Interviewer: The starting design is an antibody Fv against a MaoC family dehydratase from Halobacteria.

Target: MPRRHTLSRMVDYFEDIEVGVRRELGSYRMSDDEIKEFAEQYDPLPIHTDAELASRSRHEGVIASGFHTFAATNRIVTENFKSNLAVIAGLGIDDLRWYNPVRPEDTLTAEMEVLEKRTSESDPNRGIFRLDVTASNQDGDDVISFVDTGMVEVRETP

Starting design: VH: EVQLVQSGAEVKKPGESLKISCKGSGYDSIRQYMGWVRQMPGKGLEWMGDINLRLSFVTYSEKFKVQVTISADKSISTAYLQWSSLKASDTAMYYCARNNQLSVKGLVLTIQYWGQGTLVTVSS VL: DIVMTQTPLSLSVTPGQPASISCRSSQSVLEGKTNTYLHWYLQKPGQSPQLLIYKVSNRFSGVPDRFSGSGSGTDFTLKISRVEAEDVGVYYCSQSLPGRYTFGQGTKVEIK

Here is the predicted structure of the unmutated complex.
């Protein structure tokens, strides 16, 4: 809800990012319906869409698309970290790895660490930051990891 | 079961270098930090820093960041604490320590696992 | 750095009697509305530290229910309802926000 009645929200800038910060972020529940809907659009393998065929697979049931797992994890990072920053753009994802499958009704919980930051040499009003992001399920099993590189506004002109 | 086994006690002279180790086993998370805690004789606990084993990123306490080097060999799950030139004031017990980063059990950012300690004695 | 201050620094307790240790942080250790990263450790004589209480009031696995933690804001308390011989050692409060750890000075608990 806006404040100041109205007021501009407080956001953080490049200068407010502290290297080495580690945060326990939020969680996201991966419902059966979402898993099938996402996969029908973006990754329509039977192991993601068809309960009968998936039950005969080595997974013994439907599992989420890895791309869906990545998107859901990114949602947690956005809601709990990036939405509080003056983010300009995403620049890349490195070292994306999947570890264990995500099953219907699993809850993903994400954590992050700020690995580094630097200012842009070509534009002193822009900064670059890198995050290590990991997520696990409700049983503590590792699910996904990646390094997220983004661009953020600098508050003060050098 | 997570276990941390440290290298043995050291007796050194001022000015000598030293590298002590901590080998971990029984990992339960991909976000794995191996940290170091100093306890000077008769004193309390001081967190020195830790290393993210997967990415080899080191975080230092401000007090220690120019005094020691933290490193790791991920292939053997071993972290190191290193001095280039020891001082008598470095005489202490050094514990390796490891937190569990998994919020599922509510134990995030706690130090659950401690090594047995490495006593370093620096005297002429 | 967040400074953790314990009182008392030493405590001599008759077996079976209660004990109370206070911990004050130099600034809030609450993250968001729900996560207070304040913990308690015990170092028994000749041993490595061990986790007792995490996030103010949660007992770690295997910790007897005579140990309890409480507090909010910057003021926290560890209580032992009835001190036993195996409870001797040095108790440390600690904070871990945001992934950087500081410890209080320690409170030595003795039986006598």
């Amino acid at each position: 809800m806006p404040r100041r009645h109205t007021l501009s929200r407080m956001v953080d800038y490049f200068e407010d990012i502290e290297v080495g910060v580690r945060r326990e972020l939020g969680s996201y529940r991966m419902s059966d319906d979402e898993i099938k809907e996402f996969a029908e659009q973006y990754d329509p393998l039977p192991i993601h869409t068809d309960a009968e065929l998936a039950s005969r697979s080595r997974h013994e049931g439907v599992i989420a698309s890895g791309f869906h797992t990545f998107a859901a994890t990114n949602r947690i990072v956005t809601e709990n970290f990036k939405s509080n920053l003056a983010v300009i753009a995403g620049l890349g994802i490195d070292d994306l790895r999947w570890y264990n499958p995500v099953r219907p009704e699993d809850t993903l919980t994400a954590e992050m660490e700020v690995l580094e930051k630097r200012t842009s040499e070509s534009d002193p009003n822009r900064g670059i930051f890198r995050l290590d992001v990991t997520a696990s399920n409700q049983d503590g099993d590792d699910v996904i990891s990646f390094v997220d590189t983004g661009m953020v506004e600098v508050r003060e002109t050098p | 079961e997570v276990q941390l086994v440290q290298s043995g006690a050291e007796v050194k002279k001022p000015g000598e270098s030293l590298k002590i180790s901590c080998k971990g086993s029984g990992y339960d998370s991909i976000r794995q930090y191996m940290g170091w805690v100093r306890q000077m004789p008769g004193k309390g606990l001081e967190w020195m820093g830790d290393i993210n084993l997967r990415l080899s990123f080191v975080t230092y306490s401000e007090k220690f960041k120019v005094q020691v080097t933290i490193s790791a060999d991920k292939s053997i799950s071993t972290a190191y604490l290193q001095w280039s030139s020891l001082k008598a004031s470095d005489t202490a017990m050094y514990y390796c320590a490891r937190n569990n980063q998994l919020s599922v059990k509510g134990l995030v950012l706690t130090i659950q696992y401690w090594g047995q300690g490495t006593l370093v004695t620096v005297s002429s | 750095d967040i400074v953790m201050t314990q009182t008392p620094l030493s405590l001599s307790v008759t077996p079976g009697q209660p004990a109370s240790i206070s911990c004050r942080s130099s600034q809030s250790v609450l993250e968001g509305k729900t996560n207070t990263y304040l913990h308690w450790y015990l170092q028994k004589p000749g041993q490595s530290p061990q986790l007792l209480i995490y996030k103010v009031s949660n007992r770690f696995s295997g910790v007897p229910d005579r140990f309890s933690g409480s507090g909010s804001g910057t003021d926290f308390t560890l209580k032992i309802s009835r001190v036993e011989a195996e409870d001797v050692g040095v108790y440390y409060c600690s904070q871990s926000l945001p992934g950087r750890y500081t410890f209080g000075q320690g409170t030595k608990v003795e039986i006598k």

How does it sit?

Designer: Across the target's strands and neighbouring loops. The heavy chain covers an acidic stretch, including target Glu111, Glu113, Asp132 and Asp142, and both chains meet the strand carrying target Arg22. Numbering is sequential along each chain. All structures and binding outcomes here come from computation, not measurement.

Interviewer: What's the verdict on heavy-chain Ile30Pro with Val104Lys?

Designer: Ile30 rests against target Tyr99, Thr134 and Asp142, and Val104 against target Gln138. The prediction is unfavourable, with weaker binding. No reliable pose emerges. Proline may disrupt the backbone hydrogen bond to target Asp142, but either swap could be responsible.

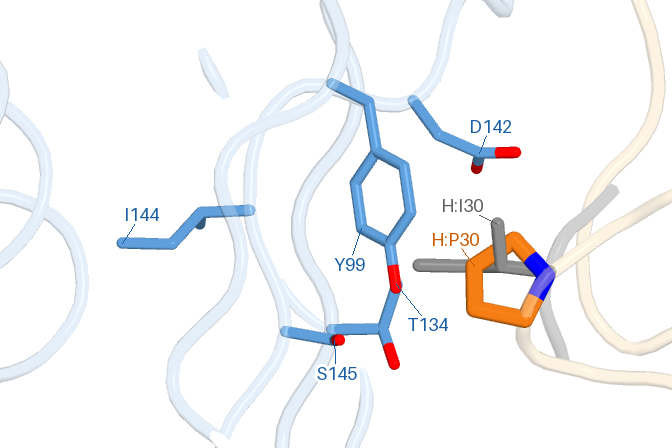
Heavy-chain Ile30Pro near target Tyr99 and Asp142, with the old side chain gray, the new one orange and target residues blue. Each close-up shows one of several predicted models, with close polar atoms joined by dashes; only those that persist from model to model count as bonds in the text.

Interviewer: What verdict would you give heavy-chain Arg31Thr?

Designer: Arg31 forms salt bridges with target Glu111 and Asp132. Unfavourable; predicted binding goes down. The pose is uncertain, but threonine probably lacks the reach and charge this acidic patch favours.

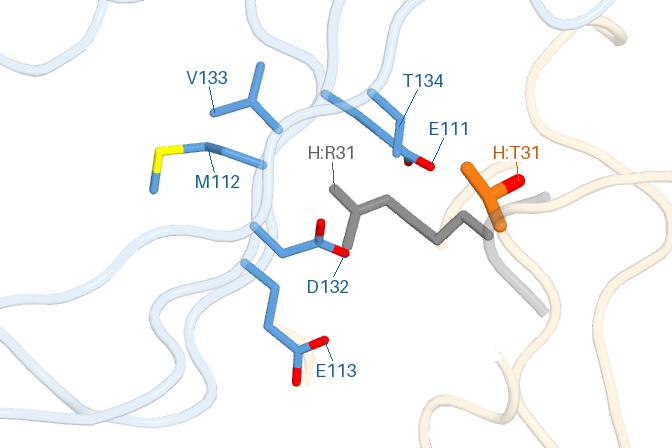
Heavy-chain Arg31Thr near target Glu111, Asp132 and Thr134.

Interviewer: Light-chain Pro98Asn: tighter, looser, or the same?

Designer: Pro98 touches target Val21 and pairs backbones with target Arg22. Much tighter, by prediction, so this becomes the working design. Asparagine keeps both contacts, while heavy-chain Ser29 gains a hydrogen bond to target Asp142. Local contacts don't explain the gain; removing proline's constraint may let the interface settle.

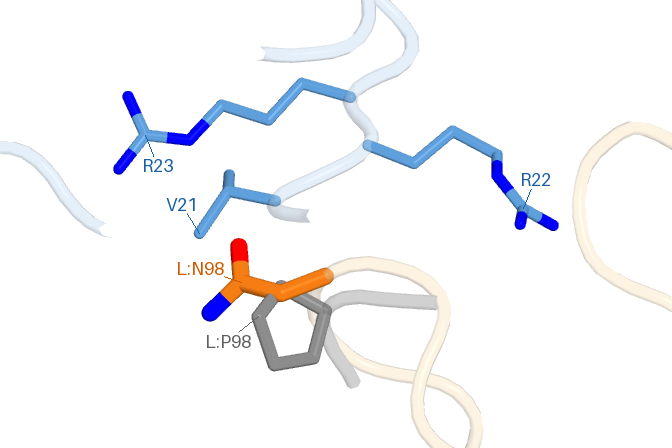
Light-chain Pro98Asn near target Val21, Arg22 and Arg23.

Interviewer: Does light-chain Asn35Tyr with Gly99Trp improve, impair, or maintain binding?

Designer: Asn35 grazes target Glu24, and Gly99 grazes target Arg22. The pair is predicted to impair it severely. No dependable pose results; perhaps there is too little room for the added rings.

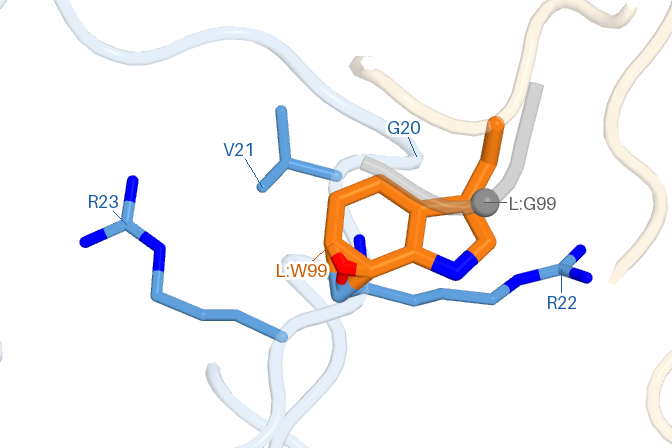
Light-chain Gly99Trp near target Gly20 through Arg23.

Interviewer: What's the verdict on heavy-chain Phe57Leu with Ser103Ile?

Designer: Phe57 covers target Val19, Gly20, Glu113 and Leu115; Ser103 meets target Thr109. Very unfavourable, with far weaker predicted binding. Leucine keeps only Leu115, while isoleucine adds target Glu24 and Glu111. Lost packing or a greasy group crowding those acids could be the cost.

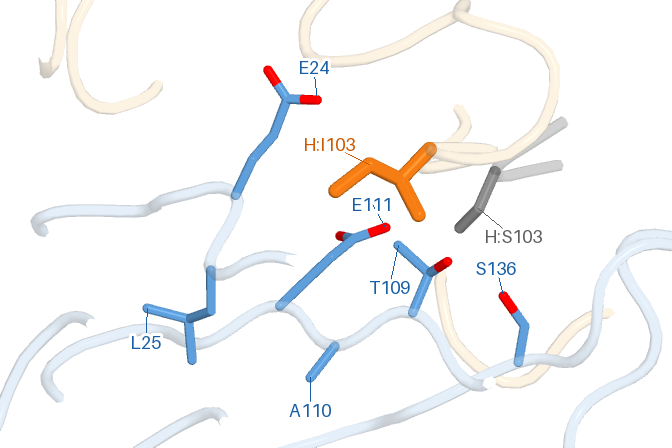
Heavy-chain Ser103Ile near target Glu24, Thr109 and Glu111.

Interviewer: How would you judge heavy-chain Val104Ala?

Designer: Val104 leans on target Gln138. Favourable; computed binding goes up, and the swap stays. Alanine keeps that contact, and heavy-chain Gln101 gains a hydrogen bond to target Glu111. A smaller side chain may seat the loop better.

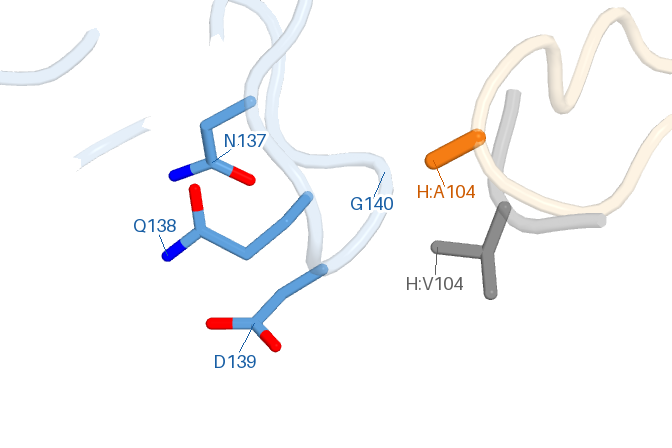
Heavy-chain Val104Ala near target Asn137 through Gly140.

Interviewer: Tighter, looser, or the same for light-chain Asn98Asp?

Designer: Alongside its earlier contacts, Asn98 now hydrogen-bonds to target Arg23. About the same in the prediction, so asparagine stays. Aspartate turns that bond into a salt bridge, whose benefit may be offset by the cost of shedding water.

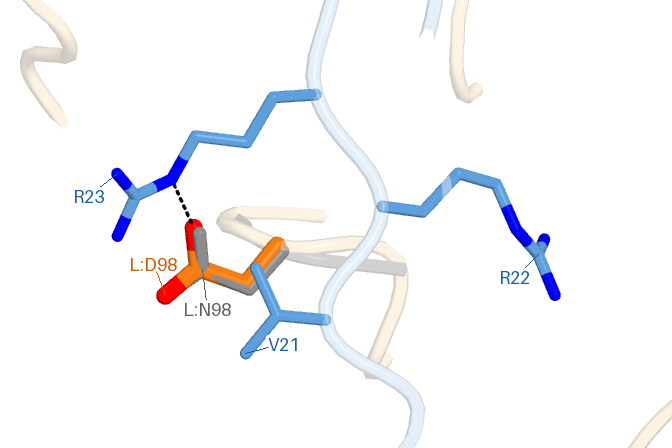
Light-chain Asn98Asp near target Val21, Arg22 and Arg23.

Interviewer: Estimate the effect of heavy-chain Leu55Arg with light-chain Glu31Asp.

Designer: Leu55 lies against target Leu115 and Asp132; Glu31 pairs with target Arg23. This step is expected to improve binding, and both swaps carry forward. Arginine keeps the packing and adds salt bridges to target Asp95 and Asp132, while aspartate retains the Arg23 bridge. The added charge pairing plausibly helps, though neither swap is isolated.

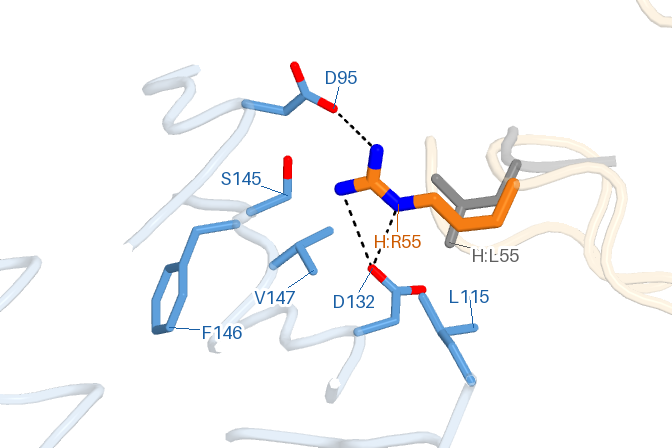
Heavy-chain Leu55Arg near target Asp95, Leu115 and Asp132.

Interviewer: What's the verdict on heavy-chain Ala104Ser?

Designer: Ala104 touches target Gln138. Neutral: predicted binding is essentially unchanged, and alanine stays. Serine only brushes that target loop, suggesting that smallness matters more than the contact itself.

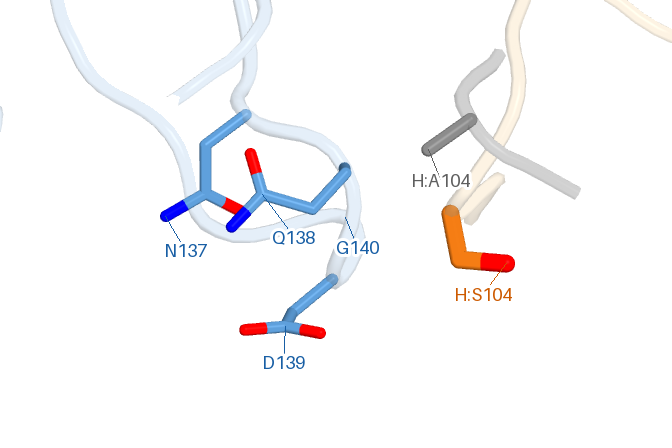
Heavy-chain Ala104Ser near target Asn137 through Gly140.

Interviewer: What verdict would you give heavy-chain Lys105Ile with Leu109Gln?

Designer: Lys105 skims target Asp139, and Leu109 presses on target Arg22. Unfavourable; modelled binding goes down. Isoleucine finds no lasting partner, while glutamine contacts target Arg22 and Glu24 and bonds to Arg22's backbone. That may not repay the lost charge or hydrophobic cover.

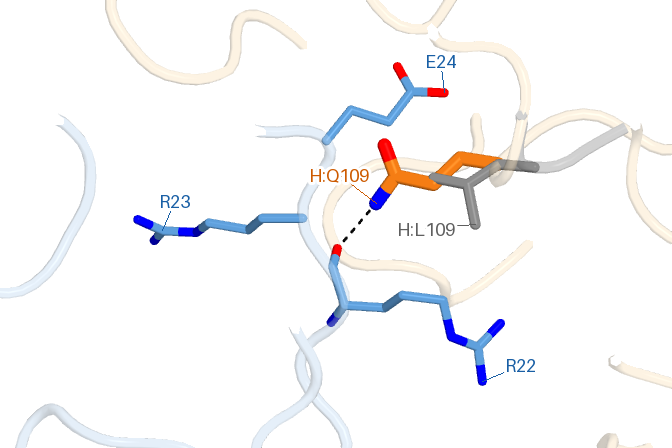
Heavy-chain Leu109Gln near target Arg22, Arg23 and Glu24.

Interviewer: Heavy-chain Ser29Glu: tighter, looser, or the same?

Designer: Ser29 hydrogen-bonds to target Asp142. Looser, as computed. Glutamate makes no stable contact, and heavy-chain Ile30 loses its backbone bond to Asp142 too. The two acids probably repel.

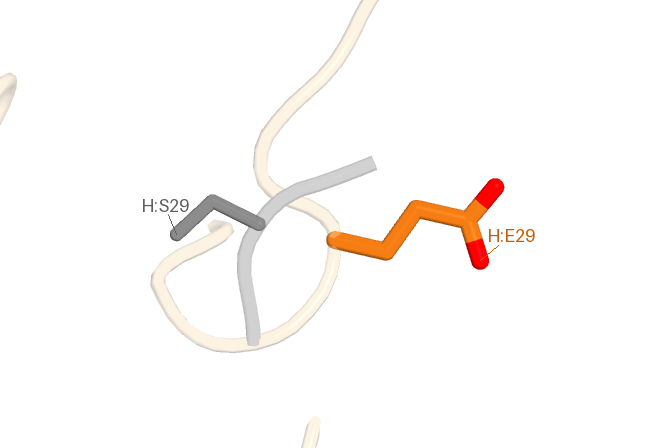
Heavy-chain Ser29Glu, with the old binder laid onto the new pose and no target residue close enough to draw.

Interviewer: Does heavy-chain Gln101Arg improve, impair, or maintain binding?

Designer: Gln101 by now only grazes target Glu111. The swap is predicted to impair it. Arginine brushes target Glu111 and Gly140 without forming a salt bridge. These contacts leave the loss unexplained.

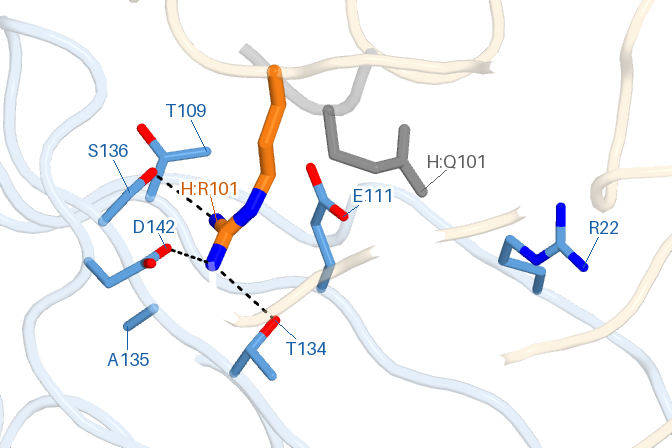
Heavy-chain Gln101Arg near target Arg22, Glu111 and Asp142.

Interviewer: What's the verdict on heavy-chain Tyr33Arg?

Designer: Tyr33 lies against target Arg22 and hydrogen-bonds to target Glu113. Unfavourable, with weaker predicted binding. Arginine bridges to Glu113 but puts positive charge beside Arg22, and other contacts shift. Neutral tyrosine seems better suited between opposite charges.

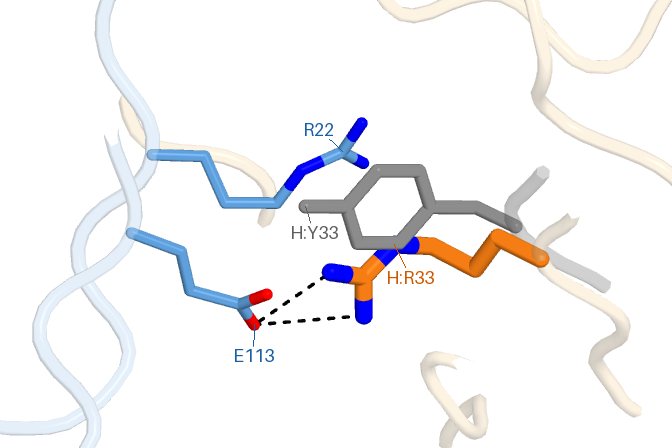
Heavy-chain Tyr33Arg near target Arg22 and Glu113.

Interviewer: How would you judge heavy-chain Phe57Leu alone?

Designer: Phe57 still covers target Val19, Gly20, Glu113 and Leu115. Neutral; computed binding is about flat, and phenylalanine stays. Leucine keeps all but Gly20. That points to heavy-chain Ser103Ile as the earlier pair's problem, although the working design has since changed.

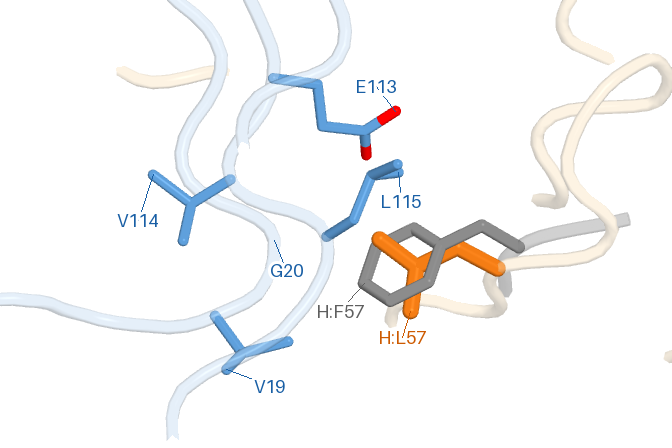
Heavy-chain Phe57Leu near target Val19, Glu113 and Leu115.

Interviewer: Tighter, looser, or the same for heavy-chain Arg31Gln with Phe57Lys?

Designer: Arg31 now bridges target Glu111 and Asp142, and Phe57 covers the same patch. Looser, by prediction. Glutamine hydrogen-bonds to target Thr134 but loses both bridges; lysine pairs with target Glu113 but leaves Val19 and Gly20. Either loss could outweigh the new bonds.

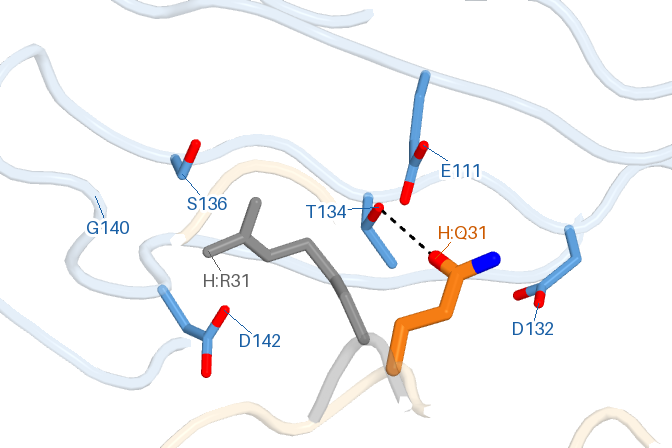
Heavy-chain Arg31Gln near target Glu111, Thr134 and Asp142.

Interviewer: Estimate the effect of heavy-chain Ile30Leu with light-chain Asp31Glu.

Designer: Ile30 meets target Tyr99 and Asp142; Asp31 pairs with target Arg23. This step is expected to impair binding greatly. Both replacements keep those contacts, though heavy-chain Ser29 loses its bond to Asp142. Altered shape or reach may matter, but the contacts hardly explain so large a drop.

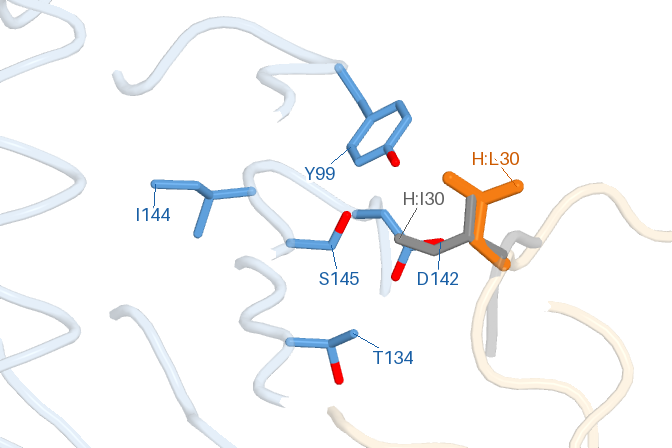
Heavy-chain Ile30Leu near target Tyr99, Thr134 and Asp142.

Interviewer: What's the verdict on heavy-chain Val108Gly?

Designer: Val108 sits against target Glu24 and Glu111. Favourable: predicted binding improves, and the swap is kept. Glycine's backbone hydrogen-bonds to Glu24, which also gains contacts with heavy-chain Ser103 and light-chain Tyr37. Removing valine probably lets polar groups close around the acid.

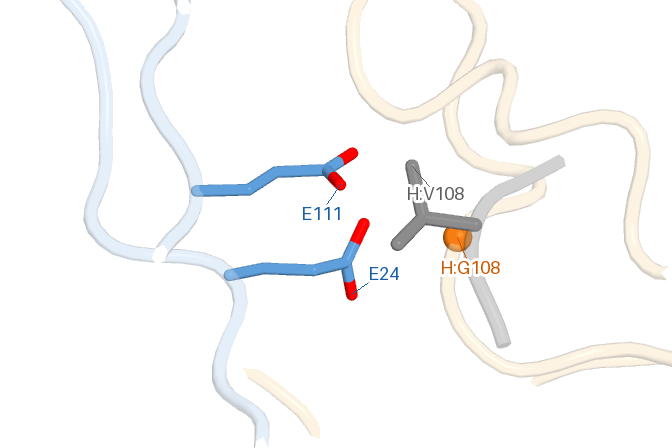
Heavy-chain Val108Gly near target Glu24 and Glu111.

Interviewer: Which design comes out best overall?

Designer: The one with heavy-chain Leu55Arg, Val104Ala and Val108Gly, plus light-chain Glu31Asp and Pro98Asn. Its interface is confidently modelled, and its predicted binding is far better than the start's.

Final design: VH: EVQLVQSGAEVKKPGESLKISCKGSGYDSIRQYMGWVRQMPGKGLEWMGDINLRRSFVTYSEKFKVQVTISADKSISTAYLQWSSLKASDTAMYYCARNNQLSAKGLGLTIQYWGQGTLVTVSS VL: DIVMTQTPLSLSVTPGQPASISCRSSQSVLDGKTNTYLHWYLQKPGQSPQLLIYKVSNRFSGVPDRFSGSGSGTDFTLKISRVEAEDVGVYYCSQSLNGRYTFGQGTKVEIK

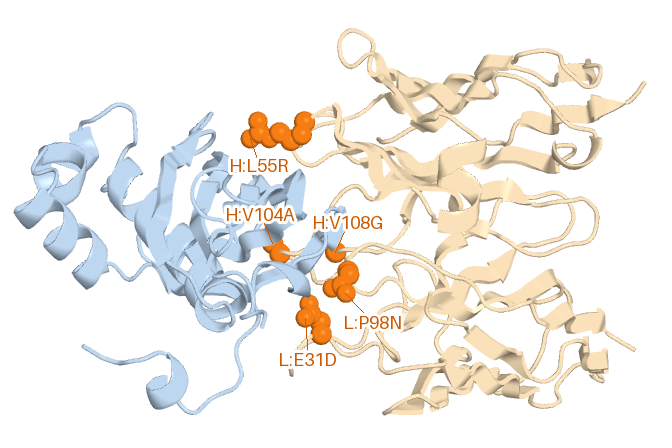
The final complex, with the target pale blue, the binder pale orange and side chains that differ from the start as orange spheres.

Interviewer: What does this target want from a binder?

Designer: The predictions favour heavy-chain arginines at 31, 54 and 55 facing the target's acids, with heavy-chain Ser29 and Ile30 holding target Asp142. They prefer tyrosine at heavy-chain 33, a hydrophobic residue at 57, a small one at 104 and glycine at 108. Along the target's Arg22 strand, they favour asparagine or aspartate over proline at light-chain 98. Heavy-chain Asp50, light-chain Asp31 and light-chain Lys55 supply matching charges for target Arg22, Arg23 and Glu24, respectively.

They argue against an acid at heavy-chain 29 and arginine at heavy-chain 33 or 101, so positive charge needs careful placement even on an acidic surface. Paired swaps also warn, less certainly, against bulky rings at light-chain 35 and 99 and a greasy side chain at heavy-chain 103.